# Fitting a nanobody to a helical patch on 4-oxalocrotonate tautomerase

How does a protein grip a surface that is both charged and greasy? This largely helical site on 4-oxalocrotonate tautomerase from Bacteroidota mixes lysine and acidic side chains with aromatic rings and a low stretch of alanine and glycine. Covering it displaces water, which generally pays off over hydrocarbon but is costly around a charge.

Target sequence: MPHIHVKIVGKTDEEKAKLAEALTAAIVNSIGANEANVTVSIEDIEKADWVEKVYKPDIAGHWDQLYKKPGYNPL

Starting nanobody: QVQLQESGGGLVQAGGSLRLSCKASGIILSLYLNTWYRQAPGKERELVALITPRGFPQTVDSVKGRFTISRDNVQNTVYLEMNNLKPEDTAVYYCNALNASIRVEYWGQGTQVTVSS

Modelled complex:
Amino acid sequence: MPHIHVKIVGKTDEEKAKLAEALTAAIVNSIGANEANVTVSIEDIEKADWVEKVYKPDIAGHWDQLYKKPGYNPL
Amino acid sequence: QVQLQESGGGLVQAGGSLRLSCKASGIILSLYLNTWYRQAPGKERELVALITPRGFPQTVDSVKGRFTISRDNVQNTVYLEMNNLKPEDTAVYYCNALNASIRVEYWGQGTQVTVSS
């Protein structure tokens, strides 16, 4: 029962709703998830908080486990 | 029982160099994300450099080319080599170790770096 949690900067409610719909479709189509079992949550992060709330704990802190590494350094 | 002990701070003239050390006991640093922070008087604490468990280092732009983070796994010690020091580098420097998977984080007590003009 997959759950997709997104942390993102500077998006409107309309953009987030569109993203949740697209992510649901992507997980159904890529790995055959049952649509009814998919949940999506989207967390707004202020740009000034990105390094401490996202980059350090989720990206740098899991560097070797990332399926896609960043093409940027926000430090 | 877990302790991070910083050392190597002090007074130095602008353009000078220092090497900070953070020796750990009670944990193996190479199992953690290791980070150096600094806090200048009246300012918020800011991240300066980090090194991942497999040894991938990154620094903030303001110290790029001047500061280098490294780790000695035998000595269980993380270093911050600071070259071409500037008065704006004056701060208390803190060592941090994070295991993000279990949300465990340790801090050292800090070492003062003072850069005089």

All structures and binding changes here come from computation, and none has been observed in an experiment. A script picks the swaps and applies them to the incumbent, the best design so far, which stays until a variant beats it. Numbering is sequential along each chain rather than following an antibody scheme, and residues belong to the nanobody unless labelled as the target's.

## 1. Ser101→Thr

Problem: Ser101, in the CDR3 loop, grazes target His62. Does Ser101→Thr favour binding or disfavour it?

Solution: Neither, the prediction suggests. Threonine makes the same glancing contact, so its extra methyl seems to add little.

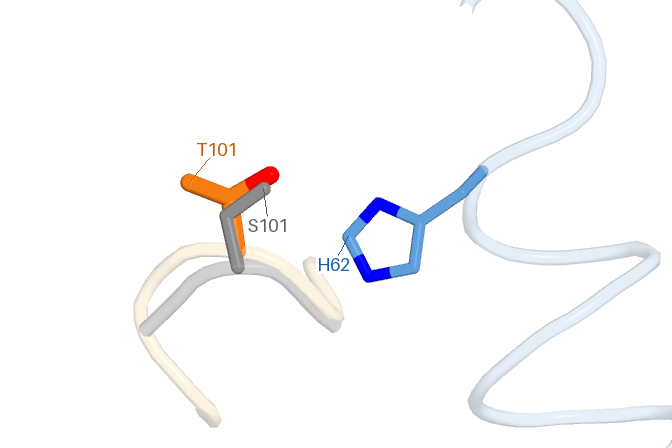
Ser101→Thr, with the old side chain in gray, the new in orange and target His62 in blue. These views use one predicted model apiece and draw its polar contacts as dashes; only those that persist from model to model count as bonds in the text.

## 2. Pro57→Thr

Problem: Pro57, in CDR2, has no lasting contact with the target. Does Pro57→Thr gain or lose affinity?

Solution: Neither; predicted affinity is conserved. Threonine also stays clear of the target, and the loop apparently manages without proline's rigidity.

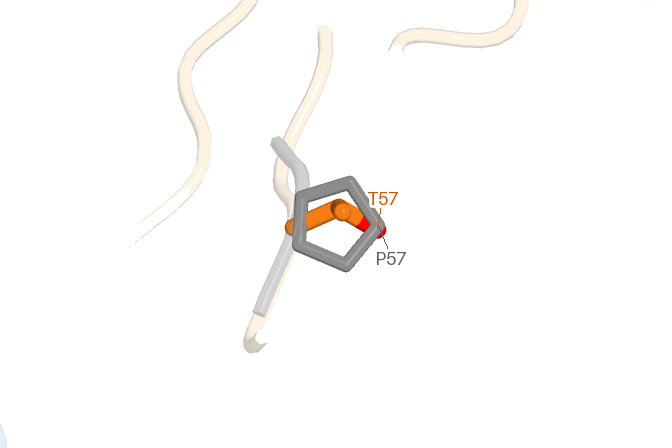
Pro57→Thr, with no target residue near enough to draw.

## 3. Thr35→Gly + Thr59→Tyr + Ser101→Leu

Problem: Thr35 brushes target Lys56, Thr59 skims target Asn73 and Leu75, and Ser101 grazes target His62. Is this variant better, worse or the same?

Solution: Far worse, by prediction, with no reliable binding pose. Glycine may loosen the fold, or the larger side chains may crowd the interface, but the effects cannot be separated.

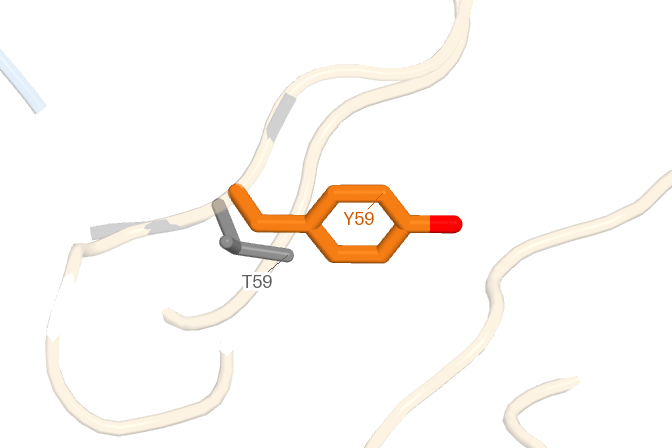
Thr59→Tyr, with no target residue in drawing range.

## 4. Leu33→Gly + Leu50→Val + Arg54→Leu

Problem: Leu33, in CDR1, covers target Lys56, Ala60 and Gly61. In CDR2, Leu50 rests against target Ala60 and Leu75, and Arg54 forms a salt bridge with target Asp64. Is this variant predicted to be the better binder?

Solution: No, predicted far worse, and its position on the target is uncertain. Trimming two hydrophobic side chains while removing a charge pair probably takes away too much.

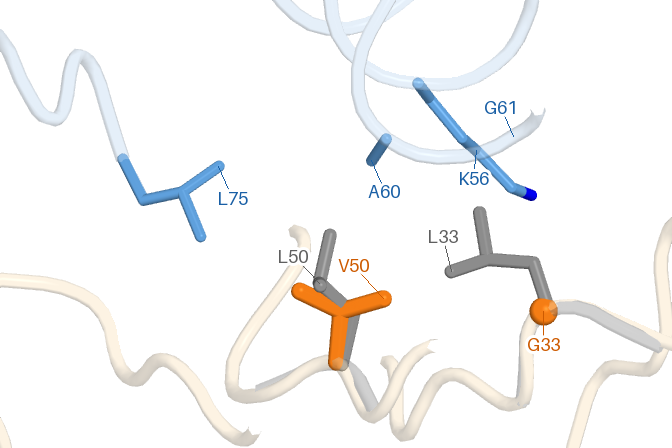
Leu33→Gly + Leu50→Val, overlaid on the earlier pose, with target Lys56, Ala60, Gly61 and Leu75.

## 5. Arg54→Glu

Problem: Arg54 lies against target Asp64 and pairs with its charge. Would Arg54→Glu hurt binding?

Solution: Yes, it is predicted to hurt, and no dependable pose emerges. The likely cause is that two neighbouring carboxylates repel where opposite charges attract.

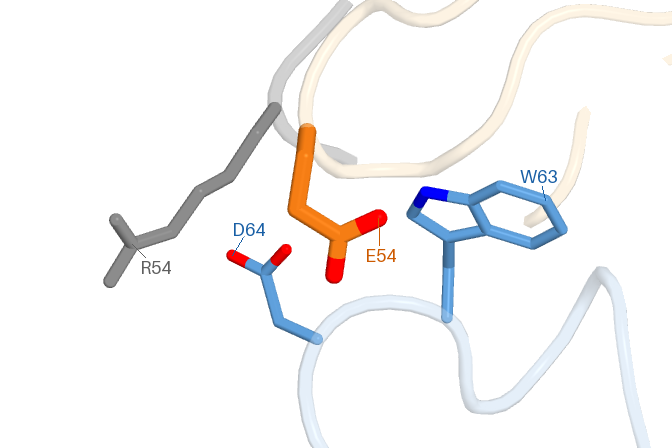
Arg54→Glu beside target Trp63 and Asp64.

## 6. Thr52→Tyr

Problem: Thr52, in CDR2, sits against target Trp63. If only improvements are worth keeping, does Thr52→Tyr qualify?

Solution: It doesn't; predicted binding falls sharply, leaving no clear pose. A space that suits compact threonine probably cannot take a phenol ring.

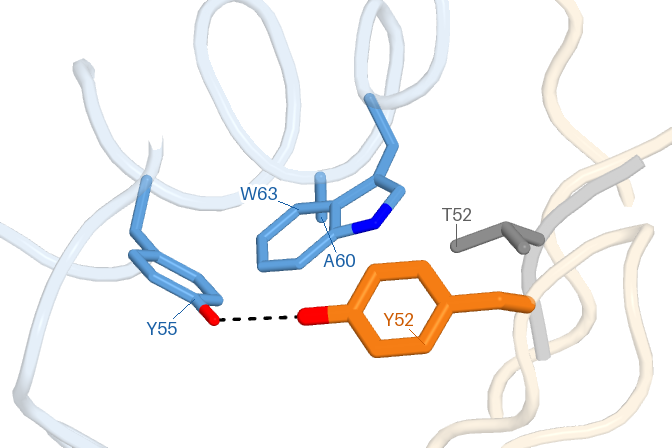
Thr52→Tyr with target Tyr55, Ala60 and Trp63.

## 7. Leu33→Tyr + Arg54→Asp + Thr59→Asn

Problem: Leu33 covers target Lys56, Ala60 and Gly61, Arg54 pairs with target Asp64, and Thr59 skims target Asn73 and Leu75. Do these swaps favour binding or disfavour it?

Solution: They strongly disfavour it in the model, which cannot place the nanobody reliably. An acid at position 54 probably repeats the repulsion suspected in variant 5, and tyrosine may add crowding.

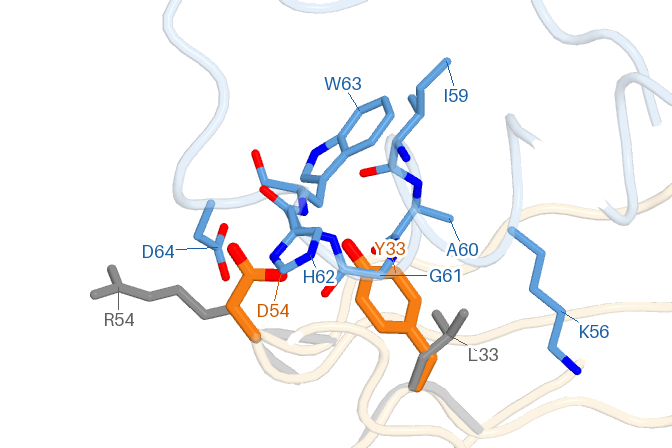
Leu33→Tyr + Arg54→Asp, overlaid on the earlier pose, with target residues including Lys56, Ala60, Gly61 and Asp64.

## 8. Phe56→His + Pro57→Thr + Gln58→Glu

Problem: In CDR2, Phe56 leans on target Trp63, Pro57 has no regular partner, and Gln58 touches and hydrogen-bonds to target Tyr55. Does this variant gain or lose affinity?

Solution: It gains predicted affinity and becomes the incumbent, carrying all three swaps forward. His56 and Glu58 keep their predecessors' contacts, while Thr57 remains unengaged. Glutamate may accept a stronger hydrogen bond from the tyrosine hydroxyl, but neither the contacts nor this combined change can establish that.

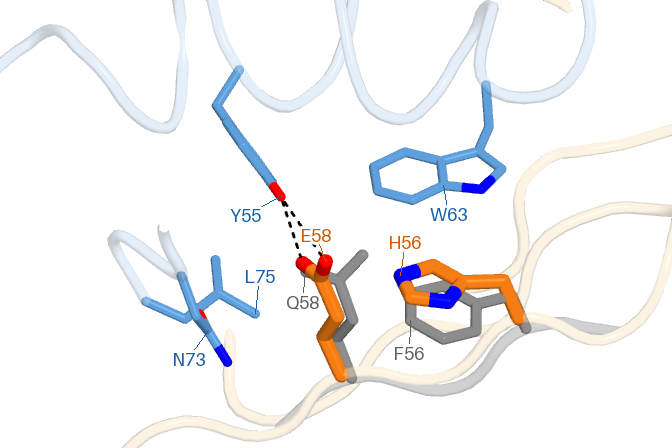
Phe56→His + Gln58→Glu with target Tyr55, Trp63, Asn73 and Leu75.

## 9. Arg54→Leu + Asn96→Phe + Leu98→Tyr

Problem: Arg54 now simply rests on target Asp64. In CDR3, Asn96 hydrogen-bonds to target Lys56, and Leu98 lies against that same lysine. Is this variant better than the new incumbent, worse or the same?

Solution: Much worse, as computed, with no trustworthy pose. Phenylalanine cannot replace asparagine's hydrogen bond, and two new rings may crowd the lysine.

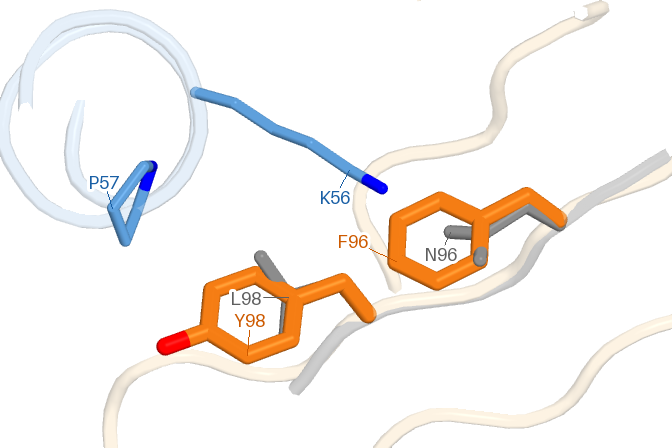
Asn96→Phe + Leu98→Tyr, overlaid on the earlier pose, with target Lys56 and Pro57.

## 10. Leu98→Ile

Problem: Leu98 flanks target Lys56. Is the Leu98→Ile variant predicted to be the better binder?

Solution: No, predicted far worse, with the binding arrangement unresolved. Isoleucine is as large and greasy as leucine but branches closer to the backbone, so shape appears to matter here, whether for meeting the lysine or for supporting the loop.

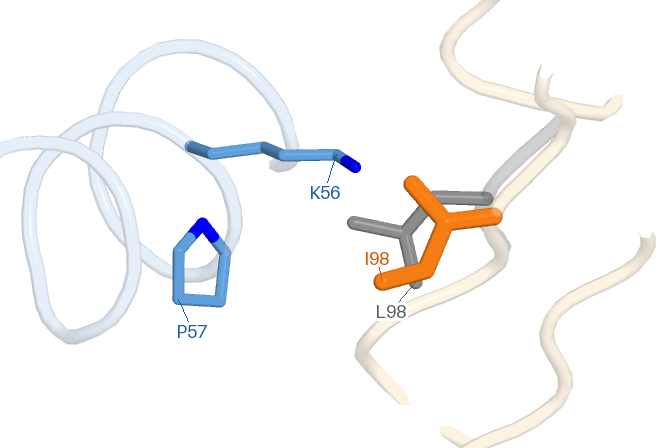
Leu98→Ile beside target Lys56 and Pro57.

## 11. Leu50→Thr

Problem: Leu50 meets target Ala60 and Leu75. Would Leu50→Thr hurt the nanobody's grip?

Solution: Yes, it is predicted to hurt badly, and the pose becomes doubtful. Shorter and more polar, threonine probably cannot span these two hydrophobic partners.

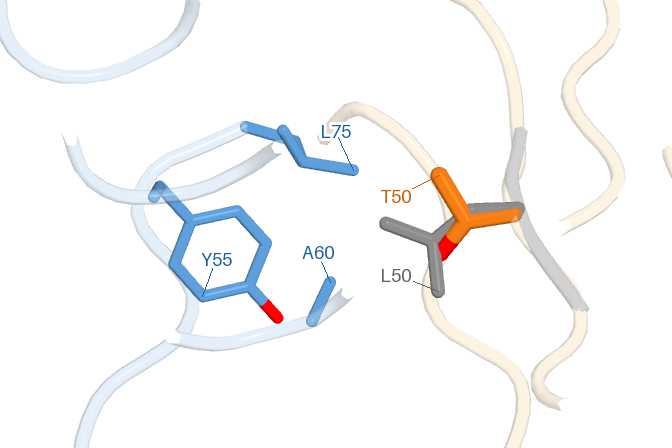
Leu50→Thr with target Tyr55, Ala60 and Leu75.

## 12. Leu33→Trp + Arg54→His + Asn96→Asp

Problem: Leu33 covers target Lys56, Ala60 and Gly61, Arg54 touches target Asp64, and Asn96 hydrogen-bonds to target Lys56. Does this variant qualify as an improvement?

Solution: It doesn't; computed binding drops steeply, with no settled pose. Aspartate could in principle pair with the lysine, but tryptophan's bulk or the loss of arginine may outweigh any benefit.

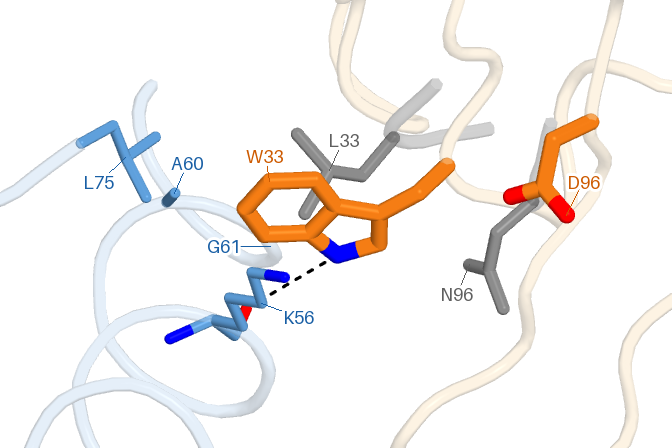
Leu33→Trp + Asn96→Asp with target Lys56, Ala60, Gly61 and Leu75.

## 13. Leu33→Met + Leu98→Asn + Ser101→Thr

Problem: Both leucines contact target Lys56, Leu33 also covers target Ala60 and Gly61, and Ser101 grazes target His62. Do these swaps favour binding or disfavour it?

Solution: They heavily disfavour predicted binding, and no convincing complex results. Ser101→Thr is neutral alone in variant 1, so suspicion falls on losing one or both leucines.

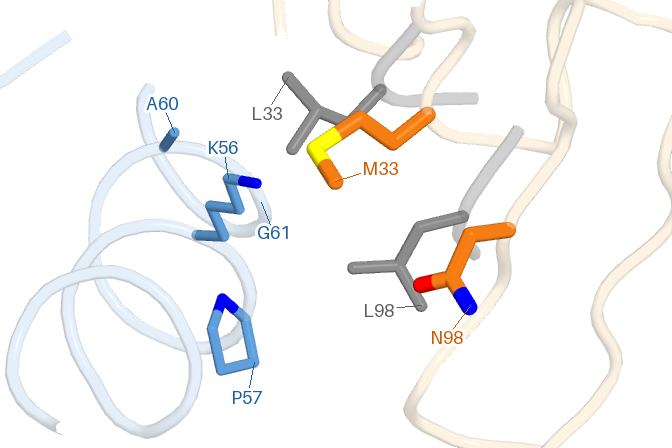
Leu33→Met + Leu98→Asn with target Lys56, Pro57, Ala60 and Gly61.

## 14. Leu31→Arg

Problem: Leu31, in CDR1, makes no consistent contact with the target. Does Leu31→Arg gain or lose affinity?

Solution: It gains predicted affinity, and Arg31 joins the incumbent. Arginine finds no consistent partner either, so direct contacts do not explain the gain. Longer-range attraction to the target's acidic residues is one possibility.

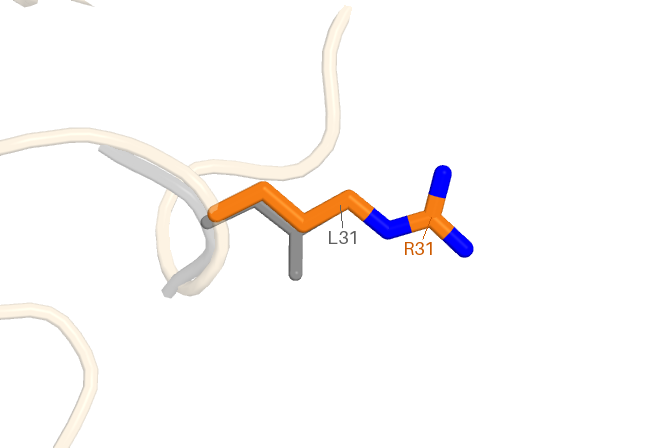
Leu31→Arg, with no target residue close enough to show.

## 15. Leu33→Asn + Leu50→Tyr + Ala100→Leu + Glu105→Trp

Problem: Between them, Leu33 and Leu50 cover target Lys56, Ala60, Gly61 and Leu75. Ala100 nestles against target Pro57, Gly61 and His62, and Glu105 forms a salt bridge with target Lys56. Is this variant better, worse or the same?

Solution: Far worse in the model, with no credible placement. The swaps remove a partner for the lysine's charge and probably spoil the hydrophobic fit, though no single culprit can be identified.

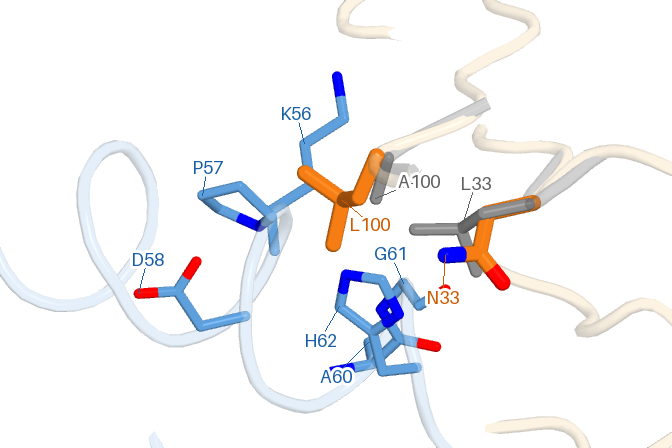
Leu33→Asn + Ala100→Leu, overlaid on the earlier pose, with target residues including Lys56, Pro57, Gly61 and His62.

## 16. Leu33→Glu + Leu98→Gln + Glu105→Tyr

Problem: All three original residues meet target Lys56, the leucines by close packing and Glu105 by charge. Is this variant predicted to be the better binder?

Solution: No, predicted much worse, and its pose is unreliable. Offering the lysine an acid at position 33 apparently cannot compensate for losing both leucines and the existing salt bridge.

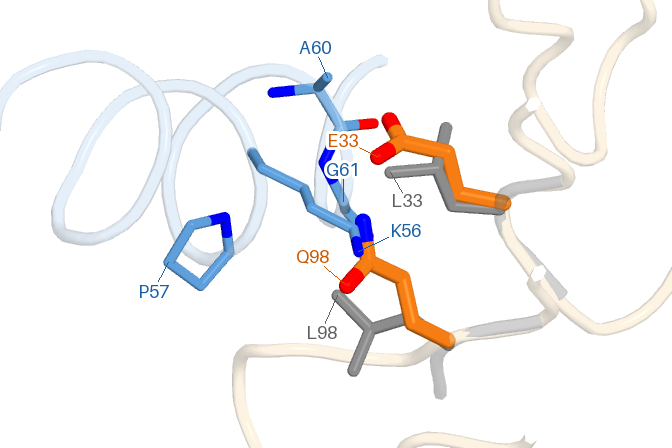
Leu33→Glu + Leu98→Gln, overlaid on the earlier pose, with target Lys56, Pro57, Ala60 and Gly61.

## 17. Ile102→Thr

Problem: Ile102, in CDR3, has no stable hold on the target. Would Ile102→Thr hurt binding?

Solution: No, the prediction shows no real effect, and the incumbent stays. Thr102 is also unengaged, but Arg103 takes over from Ala100 in touching target Pro57. It also forms a salt bridge with target Asp58 and approaches the like-charged target Lys7. These gains and costs may cancel.

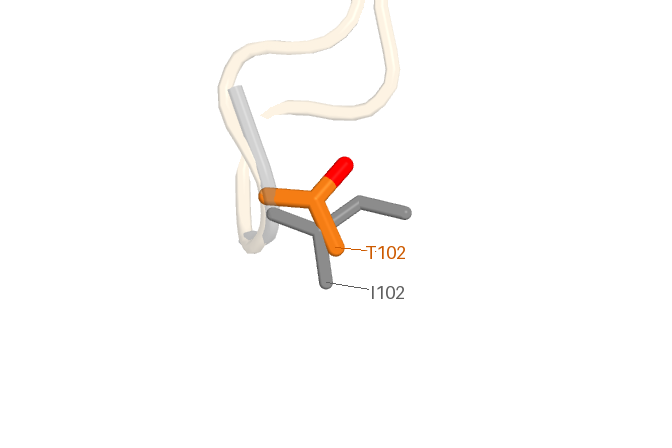
Ile102→Thr, with no target residue near enough to appear.

## 18. Ile28→Leu + Tyr32→His + Pro53→Gln + Ile102→Thr

Problem: These four residues, spread across all three CDR loops, lack persistent target contacts. Does this variant qualify as an improvement?

Solution: It qualifies; predicted binding goes up, and all four swaps enter the incumbent. Only Gln53 engages directly, hydrogen-bonding to the backbone of target Gly61. Elsewhere, Ala100 gains a backbone hydrogen bond with target His62 and gives up target Pro57 to Arg103, which also nears the positive target Lys7. Leu47 loses a contact with target Lys56, and Arg54 loses its salt bridge to target Asp64, a pairing that comes and goes between incumbents. The new hydrogen bonds plausibly outweigh the losses, but no variant tests Gln53 alone.

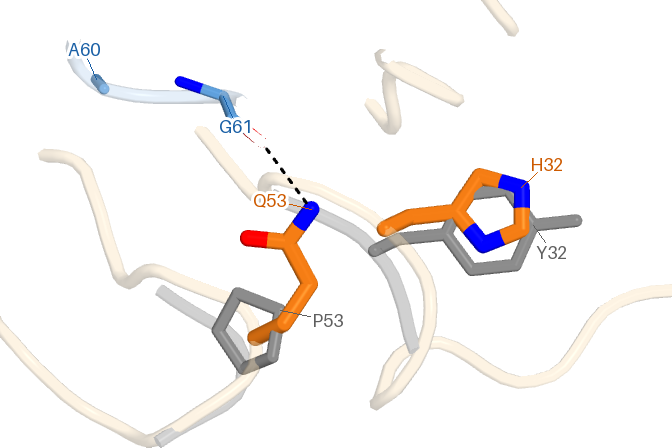
Tyr32→His + Pro53→Gln with target Ala60 and Gly61.

## 19. Thr35→Ala

Problem: Thr35, in CDR1, only brushes target Lys56. Does Thr35→Ala favour binding or disfavour it?

Solution: It disfavours predicted binding, so threonine stays. Alanine loses even that light contact. Threonine may help brace the side chains around the lysine, which would also fit the decline of variant 3, with glycine here.

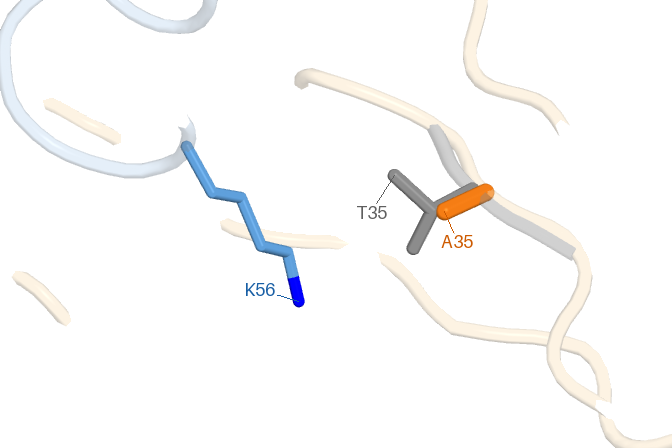
Thr35→Ala beside target Lys56.

## What this target wants

The best design is variant 18, which carries Ile28→Leu + Leu31→Arg + Tyr32→His + Pro53→Gln + Phe56→His + Pro57→Thr + Gln58→Glu + Ile102→Thr. It is predicted to bind far better than the starting nanobody, though confidence in its modelled interface is only moderate.

Final nanobody: QVQLQESGGGLVQAGGSLRLSCKASGILLSRHLNTWYRQAPGKERELVALITQRGHTETVDSVKGRFTISRDNVQNTVYLEMNNLKPEDTAVYYCNALNASTRVEYWGQGTQVTVSS

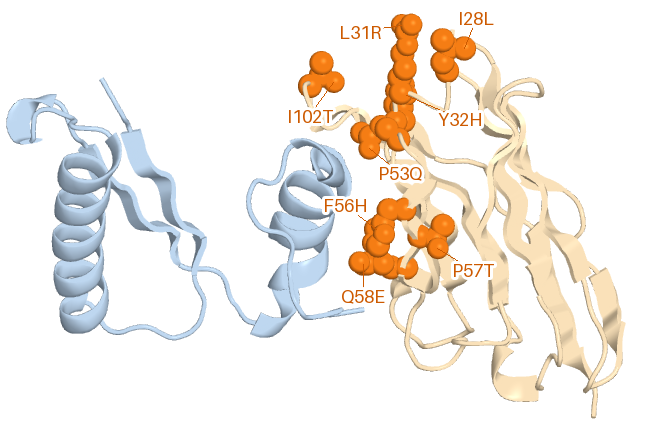
The final complex, with the target in pale blue, the nanobody in pale orange and side chains that differ from the start as orange spheres.

The predictions favour a binder that serves both parts of target Lys56, its hydrocarbon stem and its charged tip. Leu33 and Leu98 supply greasy contact, framework Tyr37 and Asn96 supply hydrogen bonds, and Glu105 supplies the opposite charge. Nearby, Leu50 spans target Ala60 and Leu75, with framework Leu47 and Val60 also touching the latter. Single swaps support leucine at positions 50 and 98 and threonine at 35 and 52. Every variant that replaces Leu33 fares far worse, but always alongside other swaps.

Around that core, the favoured design places compact Thr52 and the ring of His56 against target Trp63, and offers Glu58 as a hydrogen-bond acceptor to target Tyr55. Gln53 reaches the backbone of target Gly61, small Ala100 lies against target Gly61 and His62, and Arg54 and Arg103 sit by target Asp64 and Asp58, respectively.

The predictions argue against an acid at position 54, a bulky ring at 52, a short polar residue at 50, a smaller residue at 35, and even a shifted branch at 98. Every predicted gain leaves the leucine core and the lysine's polar partners in place, and comes from mostly polar swaps in the surrounding loops.